Biochemist: The target is the mitochondrial Cx9C motif-containing protein 4, or possibly one domain of it: MSDEINETCKPQACAIQNCLMKNGYNESKCSYYIDELYKCCKKFYESNGSSASSVCCPKFNLLQLKLKQRELGQIDANLIDTKHG

The starting binder is this nanobody, numbered sequentially along the chain: QVQLVESGGGSVQAGGSLRLSCAASGSISDFQAMGWFRQAPGKEREGVAALDVDDGSTYYANSVKGRFTVSLDNAKNTVYLQMNSLKPEDTALYYCAASDMKFLLRGPRFFVLYWGQGTQVTVSA

Modelled complex:
């Protein structure tokens, strides 16, 4: 049961890799897919709490920074932890 | 605005050593995985060495184990690849690589978000 690796958002991470391969590994040409991954990870933490993890997502605090920097919204950590707590 | 700049490549005879450096323009604390990949002409880019930034664990391709060492200097925002006992088969363009996540960090491979432009290593027989 609890020995599964959490790979939530794996399709979005794979899409970034495919884009990089097609564009000479230039991440600035793949910004759309990077944003899509961060949005997926945002939903992952909103659904599972700030202590959850997926190998396909940045740690919660780093994701918060990336969401702010890219203007993709913010996660209310107090609200999501209350829902799961 | 993350920039990764490699240096230290060059030509060397078999059995020789080189040390590659990769300077990051941001803070190393913004990454969860860093490492080195290489690409020989006509081949796919392959993982060489990876470092888990959180716990310091290192991983290597079987073909370089015991010869290559990846390390990190947080104070200089720099990742190194020490390459000893070089062989002609190590000839490739070597890329510094980094990510803000540990997606598929297994062995010397990980999901790479940021790539350097590469530094050439050529090993003569």
């Amino acid at each position: 049961m609890s020995d599964e690796i959490n790979e939530t958002c794996k399709p979005q991470a794979c899409a970034i890799q495919n884009c990089l391969m097609k564009n000479g590994y230039n991440e600035s040409k793949c910004s759309y897919y990077i944003d899509e991954l961060y949005k997926c990870c945002k939903k992952f933490y909103e659904s599972n709490g700030s202590s959850a993890s997926s190998v396909c997502c940045p740690k919660f605090n780093l994701l918060q920074l990336k969401l702010k920097q890219r203007e993709l919204g913010q996660i209310d950590a107090n609200l999501i932890d209350t829902k799961h707590g | 605005q993350v920039q990764l700049v490699e240096s230290g490549g060059g030509s060397v005879q078999a059995g020789g050593s080189l040390r590659l450096s990769c300077a990051a323009s941001g803070s190393i604390s913004d990454f969860q995985a860093m490492g080195w990949f290489r690409q020989a002409p006509g081949k796919e880019r392959e993982g060489v060495a990876a470092l888990d930034v959180d716990d310091g664990s290192t991983y290597y391709a079987n073909s370089v184990k015991g010869r290559f060492t990846v390390s990190l200097d947080n104070a200089k925002n720099t990742v190194y690849l020490q390459m000893n006992s070089l062989k002609p088969e190590d000839t490739a363009l070597y890329y510094c690589a980094a990510s803000d996540m540990k997606f598929l960090l297994r062995g010397p491979r990980f999901f790479v978000l940021y790539w350097g432009q590469g530094t050439q290593v050529t090993v003569s027989a």

Structural biologist: Every structure and binding outcome here is computed, not measured.

Biochemist: In the binder's CDR3, Lys102 only grazes the target's Val55. Is swapping lysine 102 to leucine predicted to weaken binding?

Structural biologist: No, binding looks unaffected. The variant has no reliable pose to interpret, and the starting design remains the incumbent.

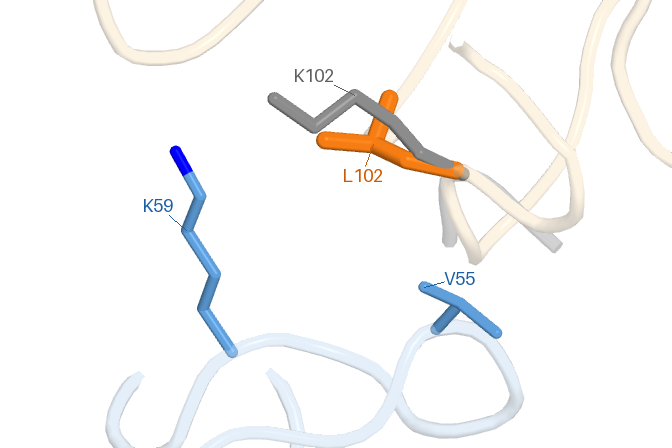
Lysine 102 to leucine near Val55 and Lys59, with the old side chain gray, the new one orange and target residues blue. In every panel, a dashed line is a polar contact in that particular model; the description keeps to bonds found in a majority of the models.

Biochemist: Leu113 in CDR3 rests on the target's Ile34. Is leucine 113 to methionine expected to enhance or reduce affinity?

Structural biologist: Neither, so the incumbent stays. Methionine only brushes the target's Ile34 and Tyr38, and the binder's Gln32 and Arg45 lose contacts. These interactions may contribute little.

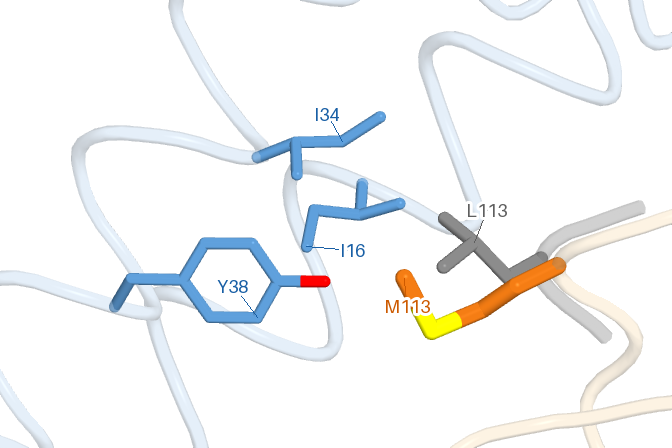
Leucine 113 to methionine beside the target's Ile16, Ile34 and Tyr38.

Biochemist: In CDR3, Phe103 touches the target's Lys10, Ala13, Cys14, Val55 and Cys56, with a backbone hydrogen bond to Val55. Tyr114 meets the target's Glu27. What would you expect from phenylalanine 103 to arginine plus tyrosine 114 to glutamine?

Structural biologist: Roughly unchanged binding, and the same incumbent. With the pose uncertain, that is weak evidence that either ring is dispensable.

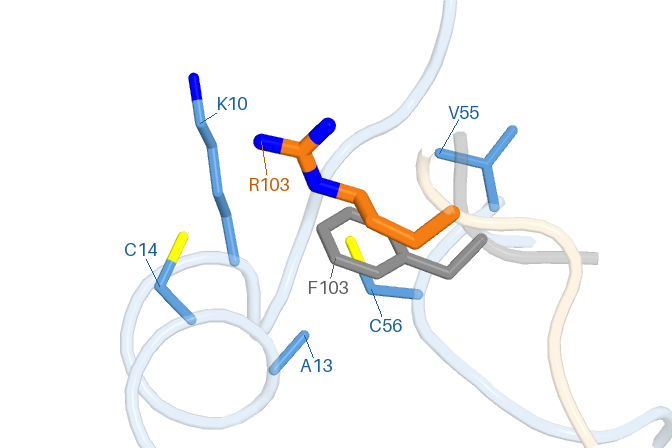
Phenylalanine 103 to arginine among the target's Ala13, Cys14, Val55 and Cys56.

Biochemist: Phe111 in CDR3 lies against the target's Ile16 and Gln17. Might phenylalanine 111 to histidine, with leucine 113 to glutamine at the Ile34 contact, bind more poorly?

Structural biologist: No, predicted binding is similar, and neither swap is kept. The binder shifts: His111 touches the target's Leu20 and hydrogen-bonds to Glu27, while Gln113 bonds to the target's Tyr38. The binder's Asp100 loses its own bond to that tyrosine, so gains and losses may cancel.

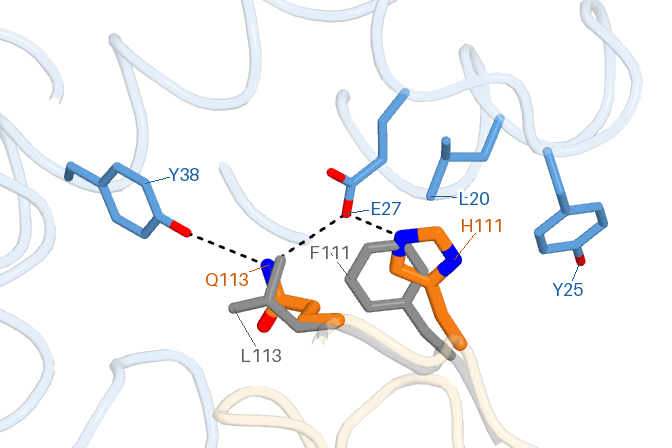
Phenylalanine 111 to histidine and leucine 113 to glutamine near the target's Leu20, Glu27 and Tyr38, with the old binder overlaid on the new pose.

Biochemist: Gln32 in CDR1 leans on the target's Lys59 and hydrogen-bonds to its backbone. Does glutamine 32 to arginine, with lysine 102 to serine beside the target's Val55, weaken binding?

Structural biologist: No, it looks unaffected in the prediction. The pose is too doubtful to explain why, and the incumbent holds.

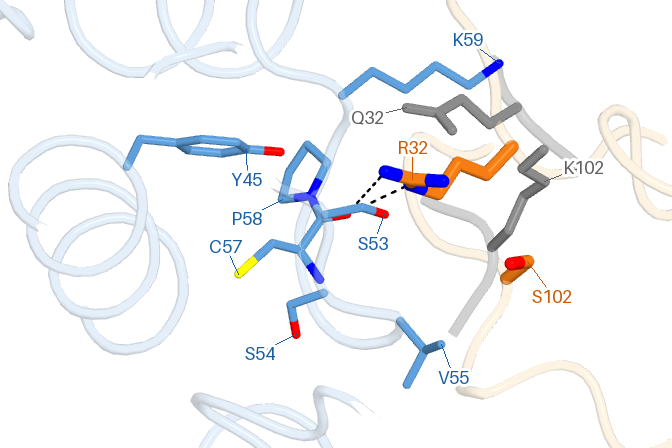
Glutamine 32 to arginine and lysine 102 to serine near the target's Val55, Cys57 and Lys59.

Biochemist: In CDR3, Asp100 hydrogen-bonds to the target's Tyr38 and touches Pro58, while Met101 sits against the target's Leu37, Cys56 and Pro58. Is aspartate 100 to isoleucine plus methionine 101 to lysine expected to raise or lower affinity?

Structural biologist: Expected to lower it, so both are dropped. No dependable pose emerges. Isoleucine cannot make that hydrogen bond, and lysine brings charge to a greasy patch; either could be responsible.

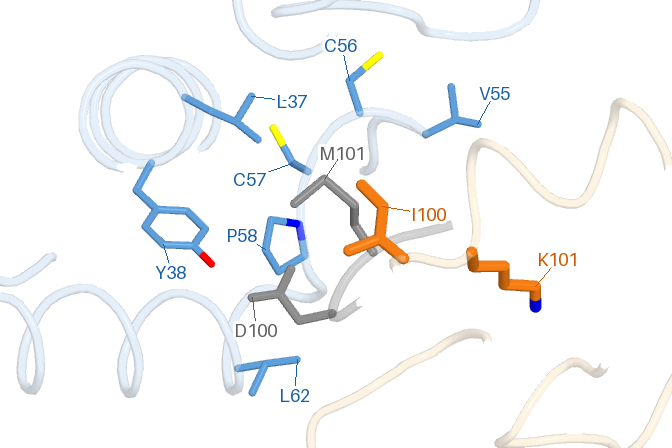
Aspartate 100 to isoleucine and methionine 101 to lysine, overlaid on the earlier pose near the target's Leu37, Tyr38 and Pro58.

Biochemist: Asp30 in CDR1 skims the target's Leu62 and Leu65. What would you expect from aspartate 30 to threonine, with aspartate 100 to asparagine at the Tyr38 contact?

Structural biologist: Likely weaker binding, so the incumbent stands. Asparagine can still hydrogen-bond, hinting that the charge at 100 matters, but the pose is unreliable and the swaps cannot be separated.

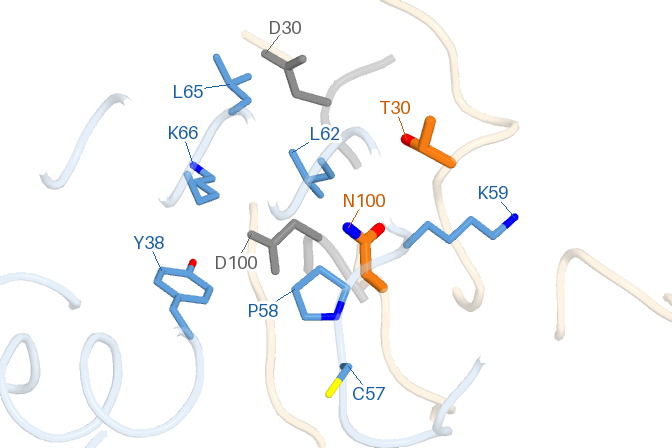
Aspartate 100 to asparagine and aspartate 30 to threonine near the target's Tyr38, Leu62 and Leu65.

Biochemist: Might methionine 101 to isoleucine alone, against the target's Leu37, Cys56 and Pro58, bind more poorly?

Structural biologist: No, it is predicted to bind better and becomes the incumbent. Ile101 contacts the target's Cys56, Cys57 and Pro58. A branched, less flexible hydrophobic side chain probably fits this loop at a lower cost in lost motion.

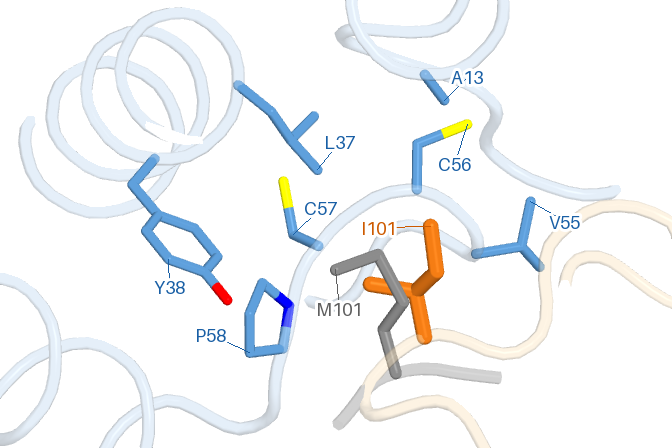
Methionine 101 to isoleucine beside the target's Leu37, Cys56, Cys57 and Pro58.

Biochemist: Pro108 in CDR3 makes no lasting target contact, and Phe111 lies on the target's Ile16 and Gln17. Does proline 108 to leucine plus phenylalanine 111 to lysine weaken binding?

Structural biologist: No, it greatly strengthens predicted binding, and both swaps enter the incumbent. Lys111 runs along the target's Ile16, Leu20 and Ile34 and hydrogen-bonds to Tyr38, plausibly suiting a greasy surface with a polar end. The binder's Phe31 and framework Phe37 also gain contacts. Leu108 has no steady partner but might reshape the loop, so this variant cannot apportion credit.

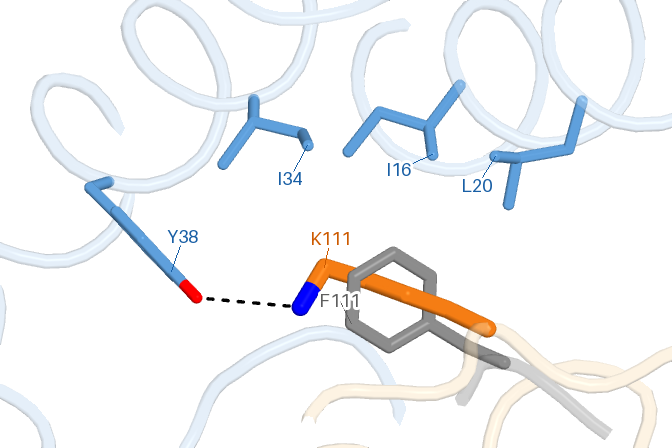
Phenylalanine 111 to lysine near the target's Ile16, Leu20, Ile34 and Tyr38, with the old binder overlaid on the new pose.

Biochemist: Leu104 in CDR3 touches the target's Gln17. Is leucine 104 to glutamine expected to enhance or reduce affinity?

Structural biologist: Neither, and it is not kept. Glutamine makes the same contact, suggesting that hydrophobicity matters little here.

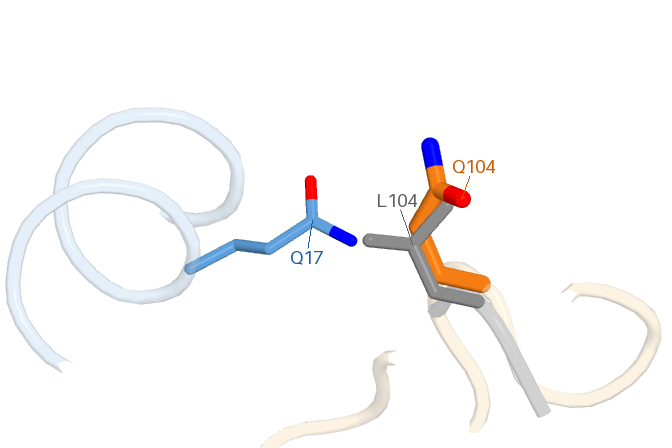
Leucine 104 to glutamine beside the target's Gln17.

Biochemist: Phe103 now sits among the target's Lys10, Ala13, Cys14 and Cys56, still backbone-bonded to Val55. What would you expect from phenylalanine 103 to threonine?

Structural biologist: Much weaker binding, probably, leaving the incumbent in place. Threonine keeps only the target's Ala13 and loses the backbone bond. It seems too small to span from the target's helix to its loop.

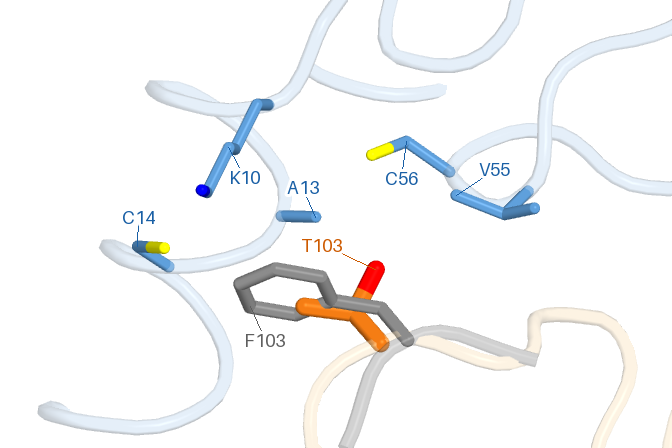
Phenylalanine 103 to threonine among the target's Lys10, Ala13, Cys14, Val55 and Cys56.

Biochemist: Ile101 currently contacts the target's Leu37, Cys56, Cys57 and Pro58. Might isoleucine 101 to alanine bind more poorly?

Structural biologist: Yes, far poorer binding is expected, so isoleucine stays. Alanine reaches only the target's Cys56, presumably leaving the hydrophobic patch underfilled.

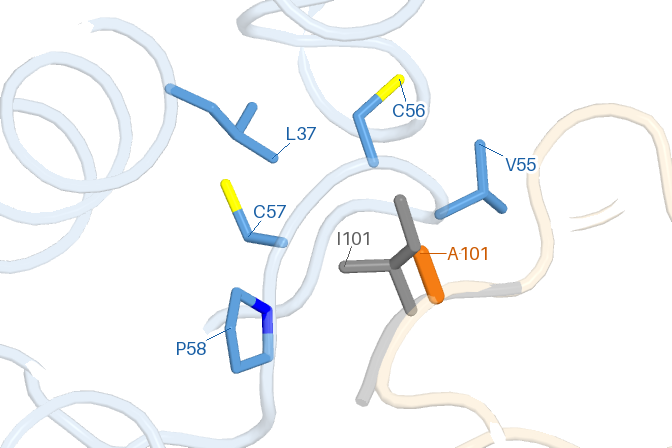
Isoleucine 101 to alanine beside the target's Leu37, Cys56, Cys57 and Pro58.

Biochemist: The backbone of Ser29 in CDR1 hydrogen-bonds to the target's Lys59. Does serine 29 to arginine, with phenylalanine 103 to leucine in the site around the target's Cys14, weaken binding?

Structural biologist: Yes, in the prediction it does, and neither is kept. Both positions retain their backbone bonds, but Leu103 misses the target's Cys14. Incomplete filling could explain it, as could placing arginine near the target's positive Lys59.

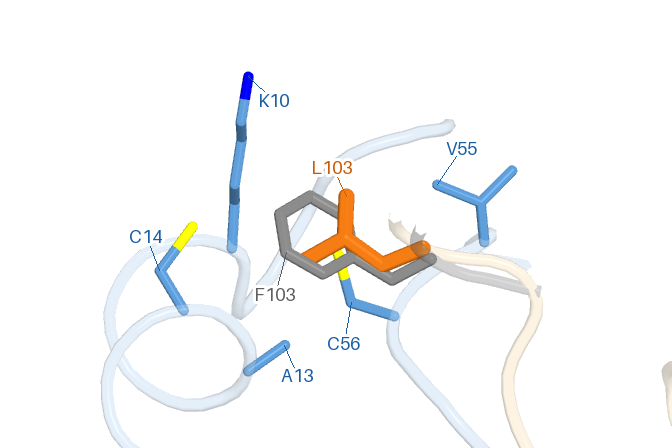
Phenylalanine 103 to leucine among the target's Lys10, Ala13, Cys14, Val55 and Cys56.

Biochemist: Asp100 still bonds to the target's Tyr38 and touches Pro58. Is aspartate 100 to phenylalanine expected to raise or lower affinity?

Structural biologist: Expected to lower it sharply, so aspartate stays. The ring meets the target's Tyr38, Pro58 and Leu62, but the hydrogen bond goes, the pose shifts, and the binder's Phe31 and Phe37 lose contacts. As the earlier swaps here hinted, a small, negative hydrogen-bond acceptor seems preferred.

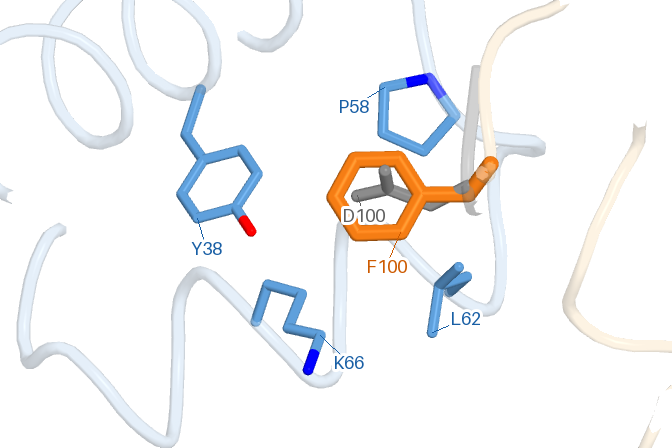
Aspartate 100 to phenylalanine near the target's Tyr38, Pro58 and Leu62.

Biochemist: What would you expect from leucine 104 to glycine, next to the target's Gln17?

Structural biologist: Probably stronger binding, making this the incumbent. Glycine hardly reaches the target's Gln17, but the binder's Phe103 and Arg109 now settle against it, and Arg109 also meets the target's Met21. Removing a side chain as large as leucine or glutamine may give the neighbors room, or let the loop bend differently.

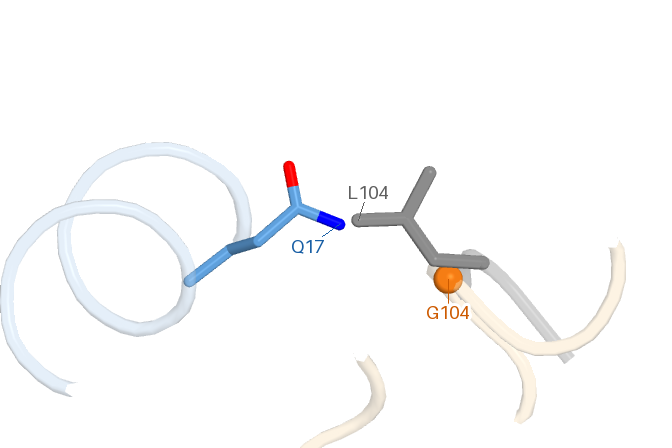
Leucine 104 to glycine beside the target's Gln17.

Biochemist: Ile101 covers the target's Leu37 and Cys56 through Pro58. Lys111 lies along the target's Ile16, Ile34 and Tyr38, bonding to that tyrosine. Might isoleucine 101 to phenylalanine plus lysine 111 to arginine bind more poorly?

Structural biologist: Yes, poorer binding is expected, and the incumbent stays. Phe101 trades the target's Pro58 for Ile16. Arg111 keeps the Tyr38 bond and forms a salt bridge with the target's Glu27, but the binder's Trp115 loses its hold on that glutamate. Either larger side chain might disturb the fit.

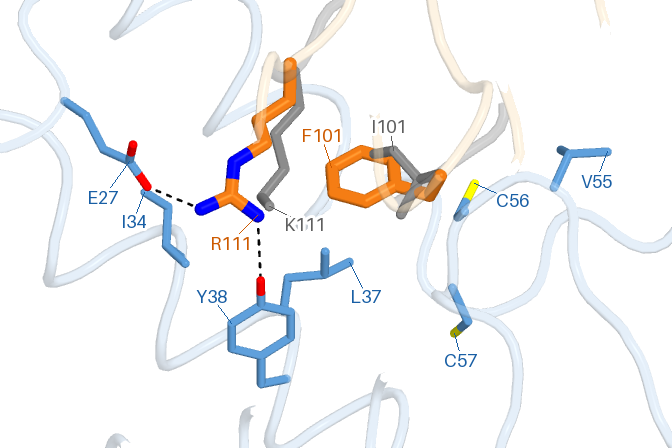
Isoleucine 101 to phenylalanine and lysine 111 to arginine near the target's Glu27, Leu37, Tyr38 and Cys56.

Biochemist: Does returning lysine 111 to phenylalanine alone, at that same Tyr38 contact, weaken binding?

Structural biologist: Yes, predicted binding falls steeply, so lysine stays. The ring contacts the target's Ile16, Leu20 and Ile34 but cannot make the Tyr38 bond, and the binder's Phe110 and Val112 let go of the target's Tyr25. This isolates lysine's value in the incumbent, likely from combining a slender chain with a polar tip.

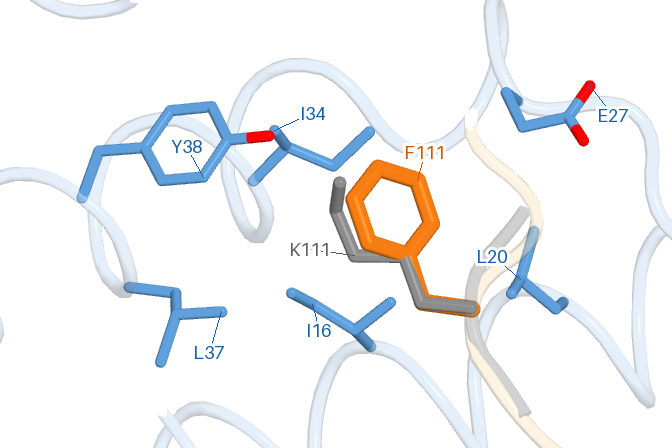
Lysine 111 to phenylalanine near the target's Ile16, Leu20, Ile34 and Tyr38.

Biochemist: Phe103 now reaches the target's Gln17 as well as Lys10, Ala13, Cys14, Val55 and Cys56. Is phenylalanine 103 to valine expected to enhance or reduce affinity?

Structural biologist: Expected to reduce it greatly, and the incumbent holds. There is no trustworthy pose, but valine, like threonine, is probably too short for this site.

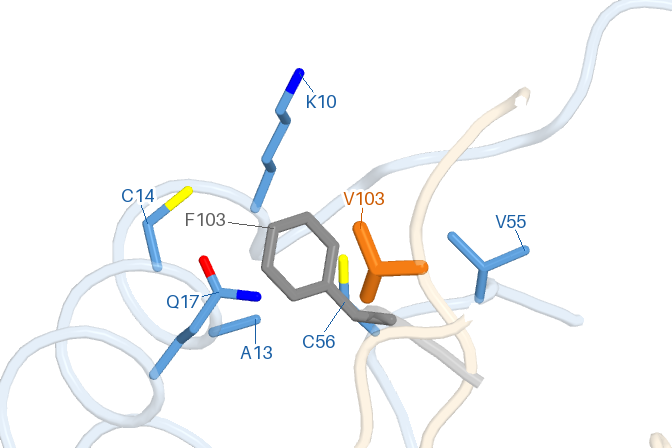
Phenylalanine 103 to valine, overlaid on the earlier pose near the target's Ala13, Cys14, Gln17 and Cys56.

Biochemist: Which design comes out best?

Structural biologist: The one carrying methionine 101 to isoleucine, leucine 104 to glycine, proline 108 to leucine and phenylalanine 111 to lysine. It has a confidently modelled interface and is predicted to bind far better than the start: QVQLVESGGGSVQAGGSLRLSCAASGSISDFQAMGWFRQAPGKEREGVAALDVDDGSTYYANSVKGRFTVSLDNAKNTVYLQMNSLKPEDTALYYCAASDIKFGLRGLRFKVLYWGQGTQVTVSA

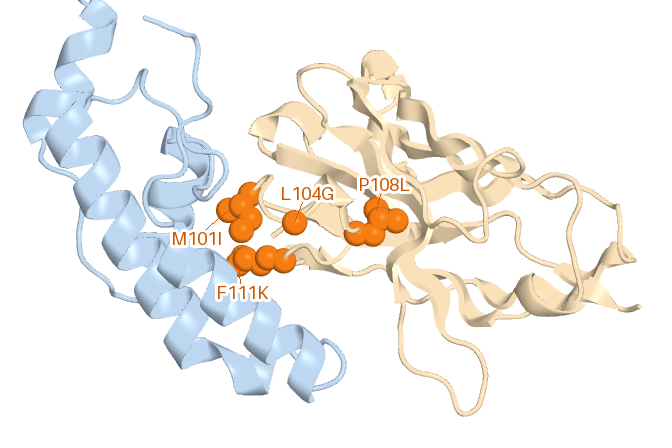
The final complex, with the target pale blue, the binder pale orange and side chains that differ from the start as orange spheres.

Biochemist: What does this target want from a binder?

Structural biologist: The predictions favor a CDR3 that engages both the target's helices and its Val55 to Pro58 loop. They favor aspartate at 100, bonding to the target's Tyr38, and a mid-sized, branched hydrophobic residue at 101 against that loop. Position 103 does best with phenylalanine bridging helix and loop, 104 with glycine, and 111 with lysine reaching across the target's Ile16 and Ile34 to Tyr38. Leucine 108 is carried along without separate evidence.

Around that core, the binder's Ser29, Phe31, Gln32 and Asp54 hold the target's Lys59, while its Phe37, Phe110, Val112 and Trp115 meet the target's Tyr25. The predictions argue against shrinking 101 or 103, or putting phenylalanine at 100 or 111, where added hydrophobic surface does not appear to repay a lost hydrogen bond.